# Side-chain swaps in a minibinder against phage minor tail protein G

The target was phage minor tail protein G from Providencia.

Target sequence: MFLKKKEIKIGEEVIILSELTALQRAEYFELLVHQDSELENLKGHALGAKANRHGVEQLTWIVSRSIWNTDRNRDIETIYQEILDNWGDSALKAAFDTASKLSGMSNDSDPSEKEGQEAQEPESLEK

Starting binder sequence: EEDEEEEEERIRRMIEILIEILKDKGDEEKIKRLIEILEALFENGADYSTIFATIFRALFVILQ

All structures and effects on binding here were computational predictions, not measurements.

## Round 1: Arg12 to Glu

Binder Arg12, in helix 1, became Glu. Its original contacts were unknown because the starting design could not be placed reliably on the target. With this swap, the predicted complex was tighter, and the variant became the running best. Glu12 made no consistent target contact, so any benefit from reversing the charge was probably indirect.

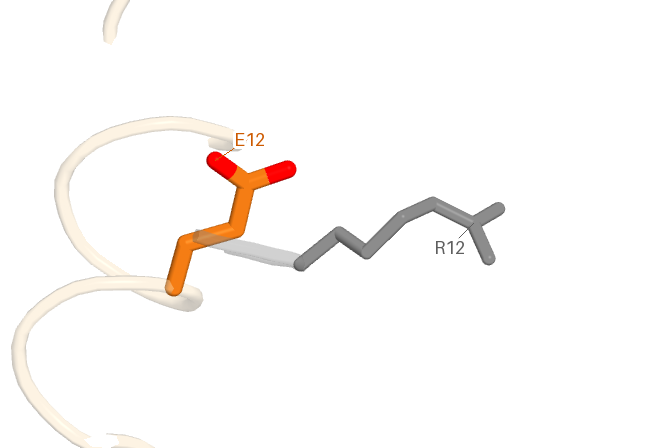
Binder Arg12 to Glu, with the old side chain gray and the new one orange; target residues, blue in close-ups, are too distant to appear here. Each close-up shows one of several predicted models, with close polar atoms joined by dashes; a bond that most other predictions lack is treated as absent in the text.

## Round 2: Arg57 to Gly

Binder Arg57, in helix 3, lay against target Leu32 and Gln35 and hydrogen-bonded to the latter. When Gly replaced it in the running best, predicted binding improved greatly, and the swap was kept.

Gly57 only grazed target Tyr28 and Leu32, but the binder shifted. Its Phe56 gained contact with target Phe96, and its Phe60 with target Tyr28 and Met105, while its Arg10 lost a salt bridge to target Glu113. Removing the long side chain probably let the aromatic rings settle against a hydrophobic surface, outweighing the lost polar bonds.

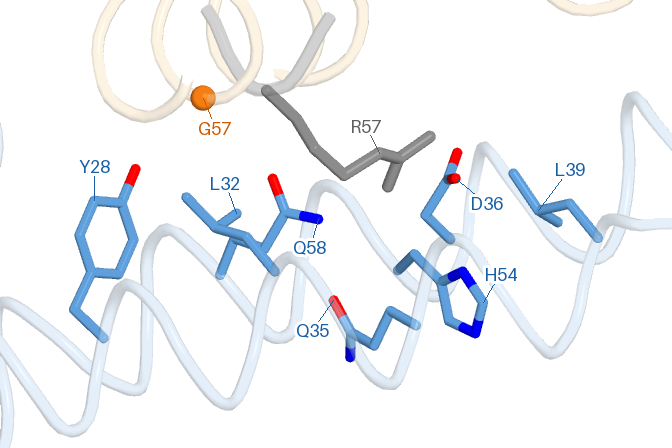
Binder Arg57 to Gly, with target residues including Tyr28, Leu32 and Gln35.

## Round 3: Met14 to Leu

Binder Met14, in helix 1, lightly brushed target Ser109. I'd call its swap to Leu a heavy loser for predicted binding. Leu14 brushed target Asn107 instead, binder Arg10 lost its salt bridge to target Asp97, and binder Phe56 lost contact with target Tyr28. The branched side chain may have disturbed the fit beyond its own position.

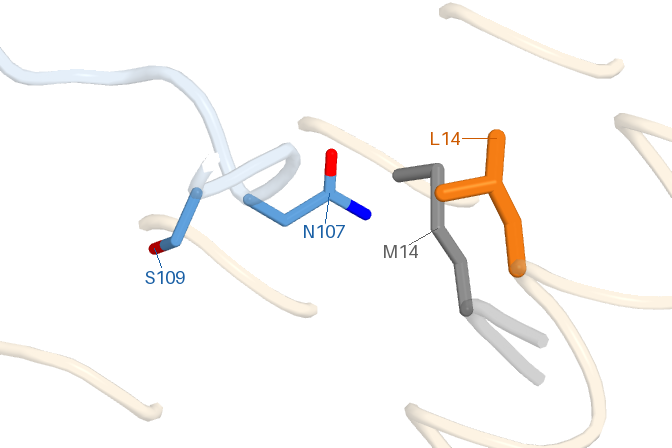
Binder Met14 to Leu, with target Asn107 and Ser109.

## Round 4: Phe56 to Arg

Binder Phe56, in helix 3, nestled among target Tyr28, Phe96, Ser100 and Met105. The Arg variant's affinity was estimated to be far below that of the running best.

Arg56 retained only target Phe96. Binder Ile37 gained contact with target Leu39, but binder Thr50 lost its hydrogen bond to target Asn52, and binder Ala53 left target Gly55. A charged side chain was probably a poor substitute for a ring in this largely nonpolar patch.

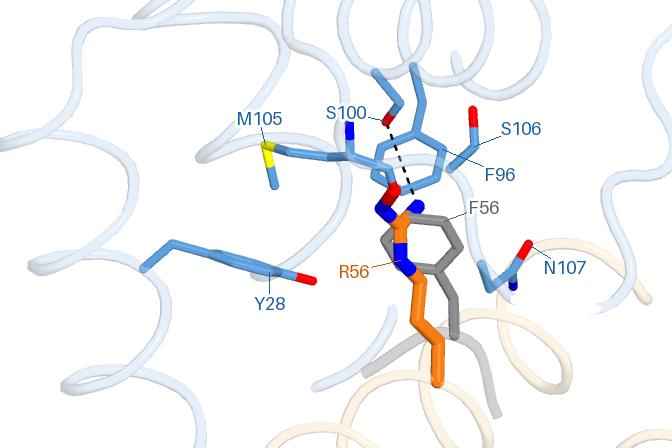
Binder Phe56 to Arg, with target residues including Tyr28, Phe96, Ser100 and Met105.

## Round 5: Ser49 to Phe

Binder Ser49, in helix 3, hydrogen-bonded to target Asp89 and rested against target Lys93. When Phe was introduced, the modelled complex was much weaker. The ring reached target Leu59, Leu92 and Lys93, but the hydrogen bond was gone, as was binder Asp47's contact with target Asp89. The added hydrophobic contact apparently could not make up for disrupting a close polar fit.

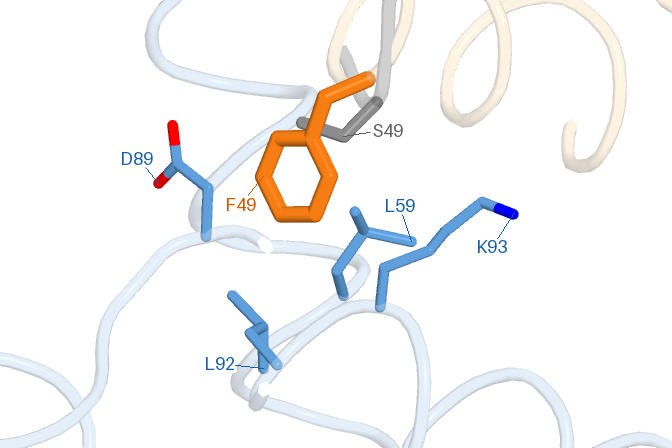
Binder Ser49 to Phe, with target Leu59, Asp89, Leu92 and Lys93.

## Round 6: Glu2 to Arg, Glu20 to Leu, Ala53 to Trp and Leu63 to Trp

In binder helix 1, Glu2 sat near the similarly charged target Asp97, and Glu20 had no regular partner. In helix 3, Ala53 touched target Gly55 and Leu59, while binder Leu63 made no lasting contact. When all four swaps entered the running best, predicted binding declined sharply.

The variant had no reliable placement on the target. Crowding by Trp53 was a plausible cause, but the combined swaps prevented blaming any one of them.

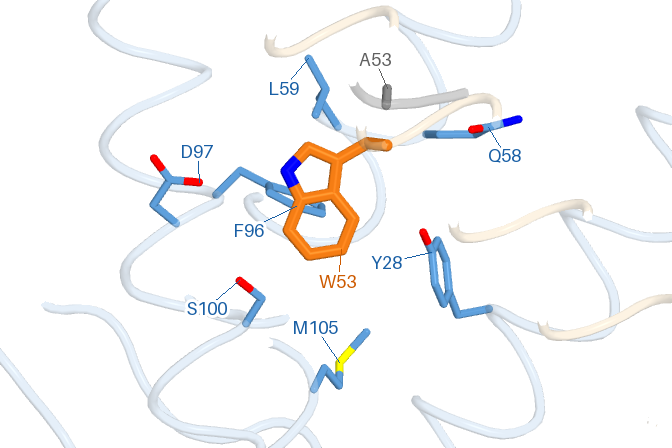
Binder Ala53 to Trp, overlaid on the earlier design's pose, with target residues including Tyr28, Gln58, Leu59 and Phe96.

## Round 7: Glu6 to Ala

Binder Glu6, in helix 1, had no persistent target contact. I'd call its swap to Ala roughly neutral for predicted binding, and it was not kept. Ala6 found no partner either, suggesting that neither side chain contributed much to the interface.

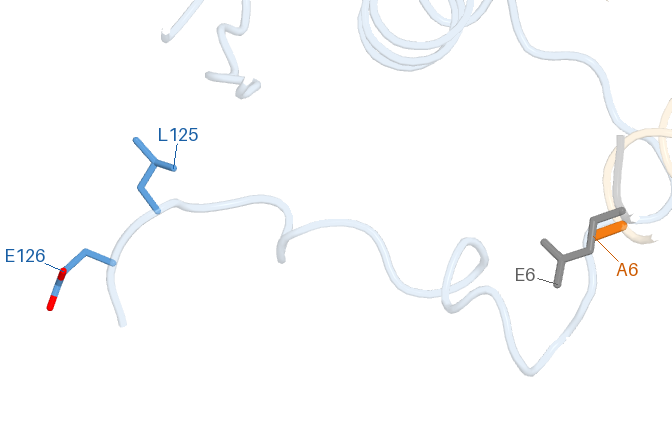
Binder Glu6 to Ala, with target Leu125 and Glu126.

## Round 8: Ala53 to Leu

Binder Ala53, whose methyl group met target Gly55 and Leu59, was now changed alone. The Leu variant's estimated affinity was much lower than the running best's. No dependable binding arrangement emerged. The helices probably approached too closely here to admit a larger side chain, even a hydrophobic one.

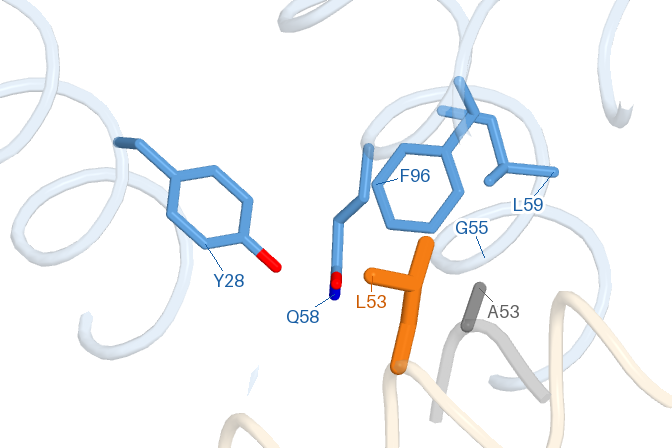
Binder Ala53 to Leu, with target residues including Gly55, Gln58 and Leu59.

## Round 9: Glu2 to Arg, Glu6 to Pro, Ile37 to Phe and Leu63 to Lys

Binder Ile37, in helix 2, leaned on target Leu47, and binder Glu2 lay near target Asp97. Binder Glu6 and Leu63 had no stable partners. With these four swaps, the predicted complex was far weaker.

The binder's position became uncertain, leaving no contacts to interpret. Proline can disrupt a helix, and Phe37 may have been too bulky, but neither effect was isolated.

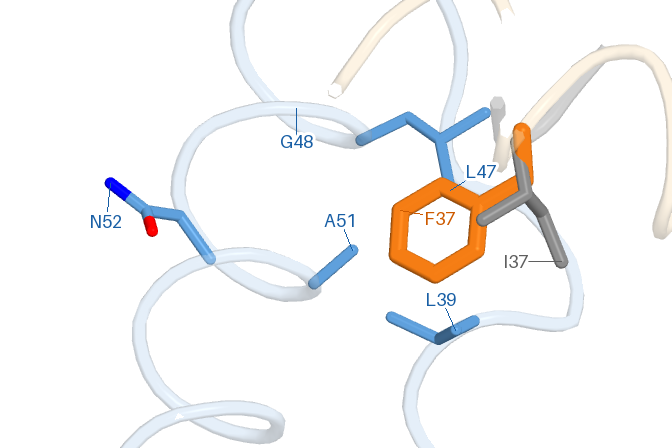
Binder Ile37 to Phe, overlaid on the earlier design's pose, with target residues including Leu39, Leu47 and Ala51.

## Round 10: Glu2 to Tyr

Binder Glu2 held a negative charge near target Asp97. When Tyr was introduced into the running best, computed binding held about steady, so Glu stayed. Tyr2 made no sustained target contact. Any repulsion it relieved was probably minor, as might be expected near a flexible chain end.

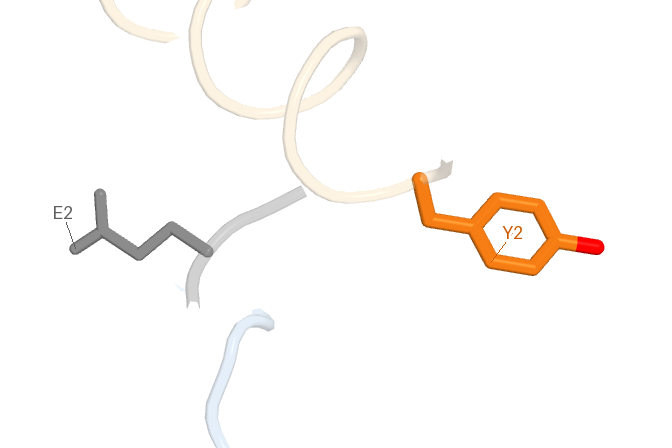
Binder Glu2 to Tyr, with the old binder overlaid on the new pose and no target residue near enough to draw.

## Round 11: Ile21 to Val

Binder Ile21, in helix 1, did not consistently touch the target. I'd call its swap to Val a loser for predicted binding. Val21 also lacked a partner, yet binder Thr50 lost its hydrogen bond to target Asn52, and binder Phe52 lost contact with target Lys93. The smaller side chain may have altered the internal packing that positioned helix 3.

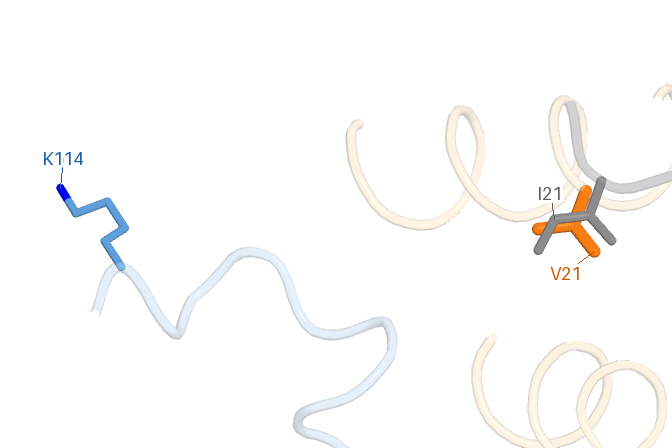
Binder Ile21 to Val, with target Lys114.

## Round 12: Phe56 to Leu

Binder Phe56, against target Tyr28, Phe96, Ser100 and Met105, was swapped for Leu. This variant's affinity was estimated to be far lower than that of the running best, and it could not be positioned with confidence. Together with the Arg result, this suggested that the patch needed a broad aromatic surface, and that hydrophobicity alone was insufficient.

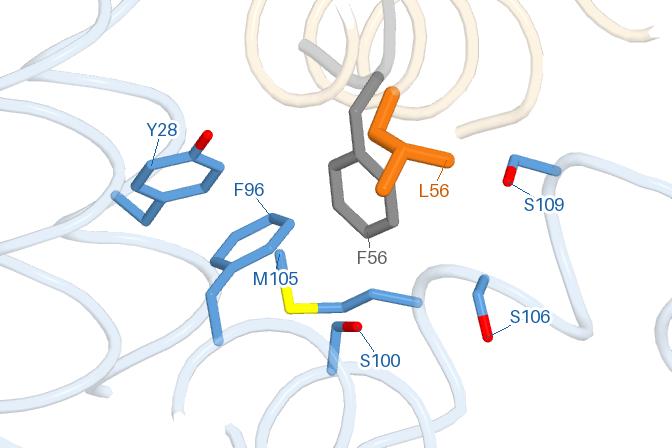
Binder Phe56 to Leu, with target residues including Tyr28, Phe96, Ser100 and Met105.

## Round 13: Glu20 to Arg, Leu38 to Met, Phe42 to Lys and Thr50 to Val

Binder Thr50, in helix 3, touched target Asn52 and Gly55 and hydrogen-bonded to the former. Binder Glu20 in helix 1, and Leu38 and Phe42 in helix 2, had no regular target contacts. When the four swaps were introduced, the modelled complex was tighter, and all were carried forward.

Val50 still touched target Asn52 and Gly55, without the hydrogen bond, while binder Ala53 lost contact with target Gly55. The other new residues found no lasting partners. Valine resembles threonine in shape, which probably preserved the fit, but the contacts did not explain the gain, and no single swap could be credited.

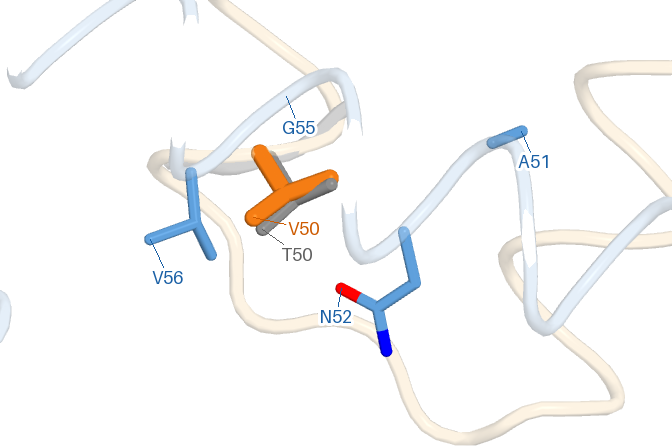
Binder Thr50 to Val, with target Ala51, Asn52, Gly55 and Val56.

## Round 14: Glu36 to Tyr

Binder Glu36, in helix 2, lay against target Leu47. When Tyr entered the new running best, predicted binding declined steeply. No trustworthy placement remained to show why, though a rigid ring may have fitted poorly where flexible Glu could bend aside.

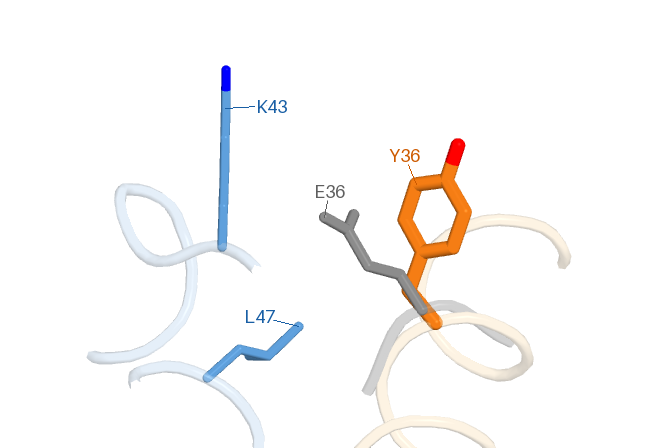
Binder Glu36 to Tyr, with target Lys43 and Leu47.

## Round 15: Ala53 to Ser

Binder Ala53 now rested on target Leu59. I'd call its swap to Ser a loser for predicted binding by a wide margin.

Ser53 kept that contact and hydrogen-bonded to target Gln58, but the binder moved. Its Ala46 met target Asn52, and its Thr54 touched target Ala51 and hydrogen-bonded to that residue's backbone. Meanwhile, binder Phe52 left target Lys93 and Phe96, and binder Arg10 lost a salt bridge to target Asp108. The new bonds apparently came with a poorer overall fit. Given the Leu result, position 53 seemed to need a side chain both small and nonpolar.

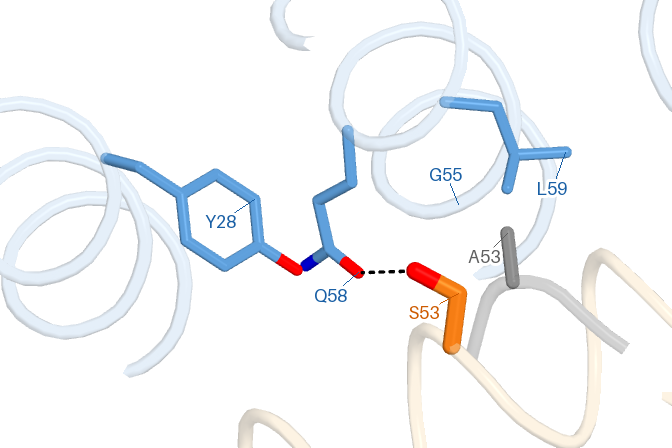
Binder Ala53 to Ser, with target Tyr28, Gly55, Gln58 and Leu59.

## Round 16: Phe56 to Arg

Binder Phe56 still touched target Tyr28, Phe96, Ser100 and Met105 when Arg was tried in the updated running best. The variant's estimated affinity was far lower. Arg56 again kept only target Phe96. Binder Ala46 gained contact with target Asn52, and binder Arg10 lost its bridge to target Asp108. The repeat supported a preference for the ring in both backgrounds.

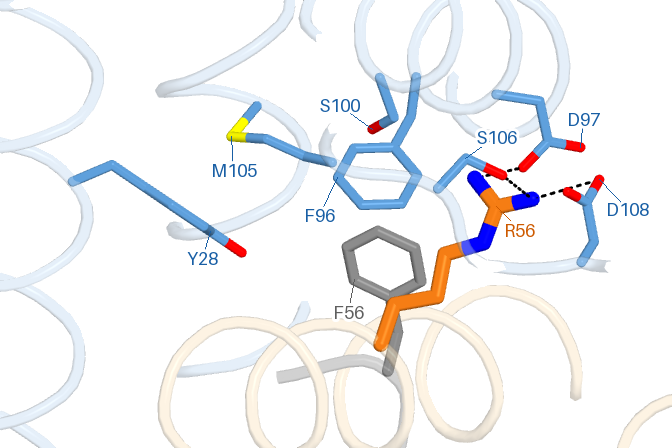
Binder Phe56 to Arg, with target residues including Tyr28, Phe96, Met105 and Asp108.

## Round 17: Leu41 to Val, Ala46 to Gly, Phe56 to Leu and Val61 to Arg

Binder Leu41, in helix 2, touched target Ala51 and Asn52, and binder Ala46, in a loop, grazed the latter. In helix 3, Phe56 occupied its usual patch, and Val61 met target Phe29 and Leu32. With all four swaps, the predicted complex was much weaker.

No reliable arrangement was found. Leu56 had already been harmful alone, and Arg61 probably brought charge to a nonpolar surface, but their shares could not be separated from those of the other swaps.

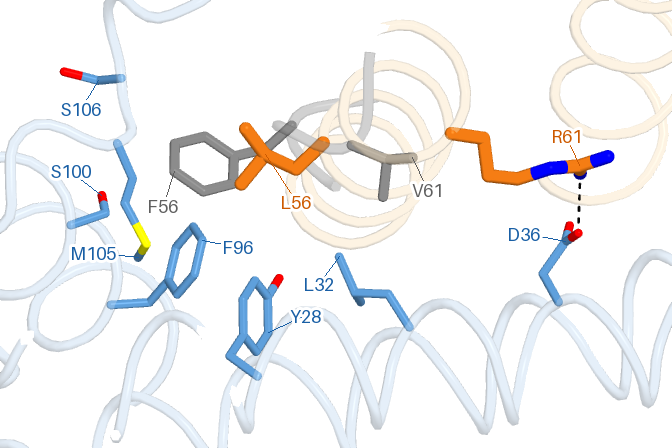
Binder Phe56 to Leu and Val61 to Arg, with target residues including Tyr28, Leu32, Phe96 and Met105.

## The resulting design

The best design came from round 13. It carried Arg12 to Glu, Glu20 to Arg, Leu38 to Met, Phe42 to Lys, Thr50 to Val and Arg57 to Gly. It was predicted to bind far better than the start, with a confidently modelled interface.

Final binder sequence: EEDEEEEEERIERMIEILIRILKDKGDEEKIKRLIEIMEALKENGADYSVIFATIFGALFVILQ

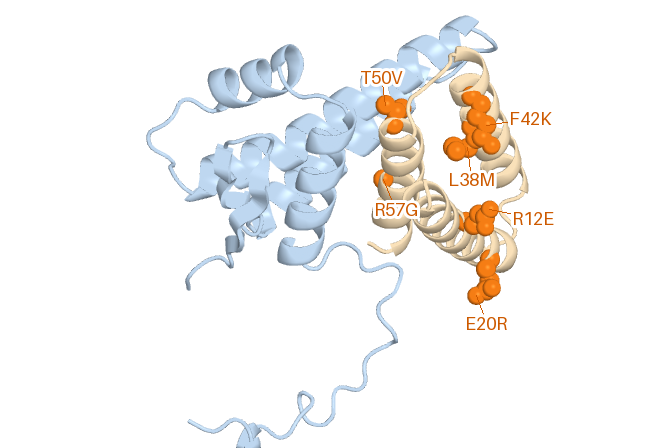
The final complex, with the target pale blue, the binder pale orange and side chains that differ from the start as orange spheres.

## What this target wants from a binder

The predictions favored a close-fitting, largely hydrophobic helix 3. Binder Phe52, Phe56, Phe60 and Val61 covered a surface including target Tyr28, Phe29, Leu32, Phe96 and Met105, and neither Leu nor Arg could replace binder Phe56. Between these residues, small side chains were preferred: Ser at 49, Ala at 53 and Gly at 57. Val suited position 50, though it was tested only alongside other swaps.

Binder helix 2 added contacts around target Leu47, Ala51 and Asn52. Salt bridges joined binder Arg10 to target Asp97 and Asp108, and binder Lys30 to target Asp36, although neither binder position was varied.

The predictions disfavored bulky replacements at binder positions 36, 49 and 53, a hydroxyl at 53, and Arg at 56 or 57. They also favored keeping binder Met14 and Ile21, where even conservative swaps cost contacts elsewhere.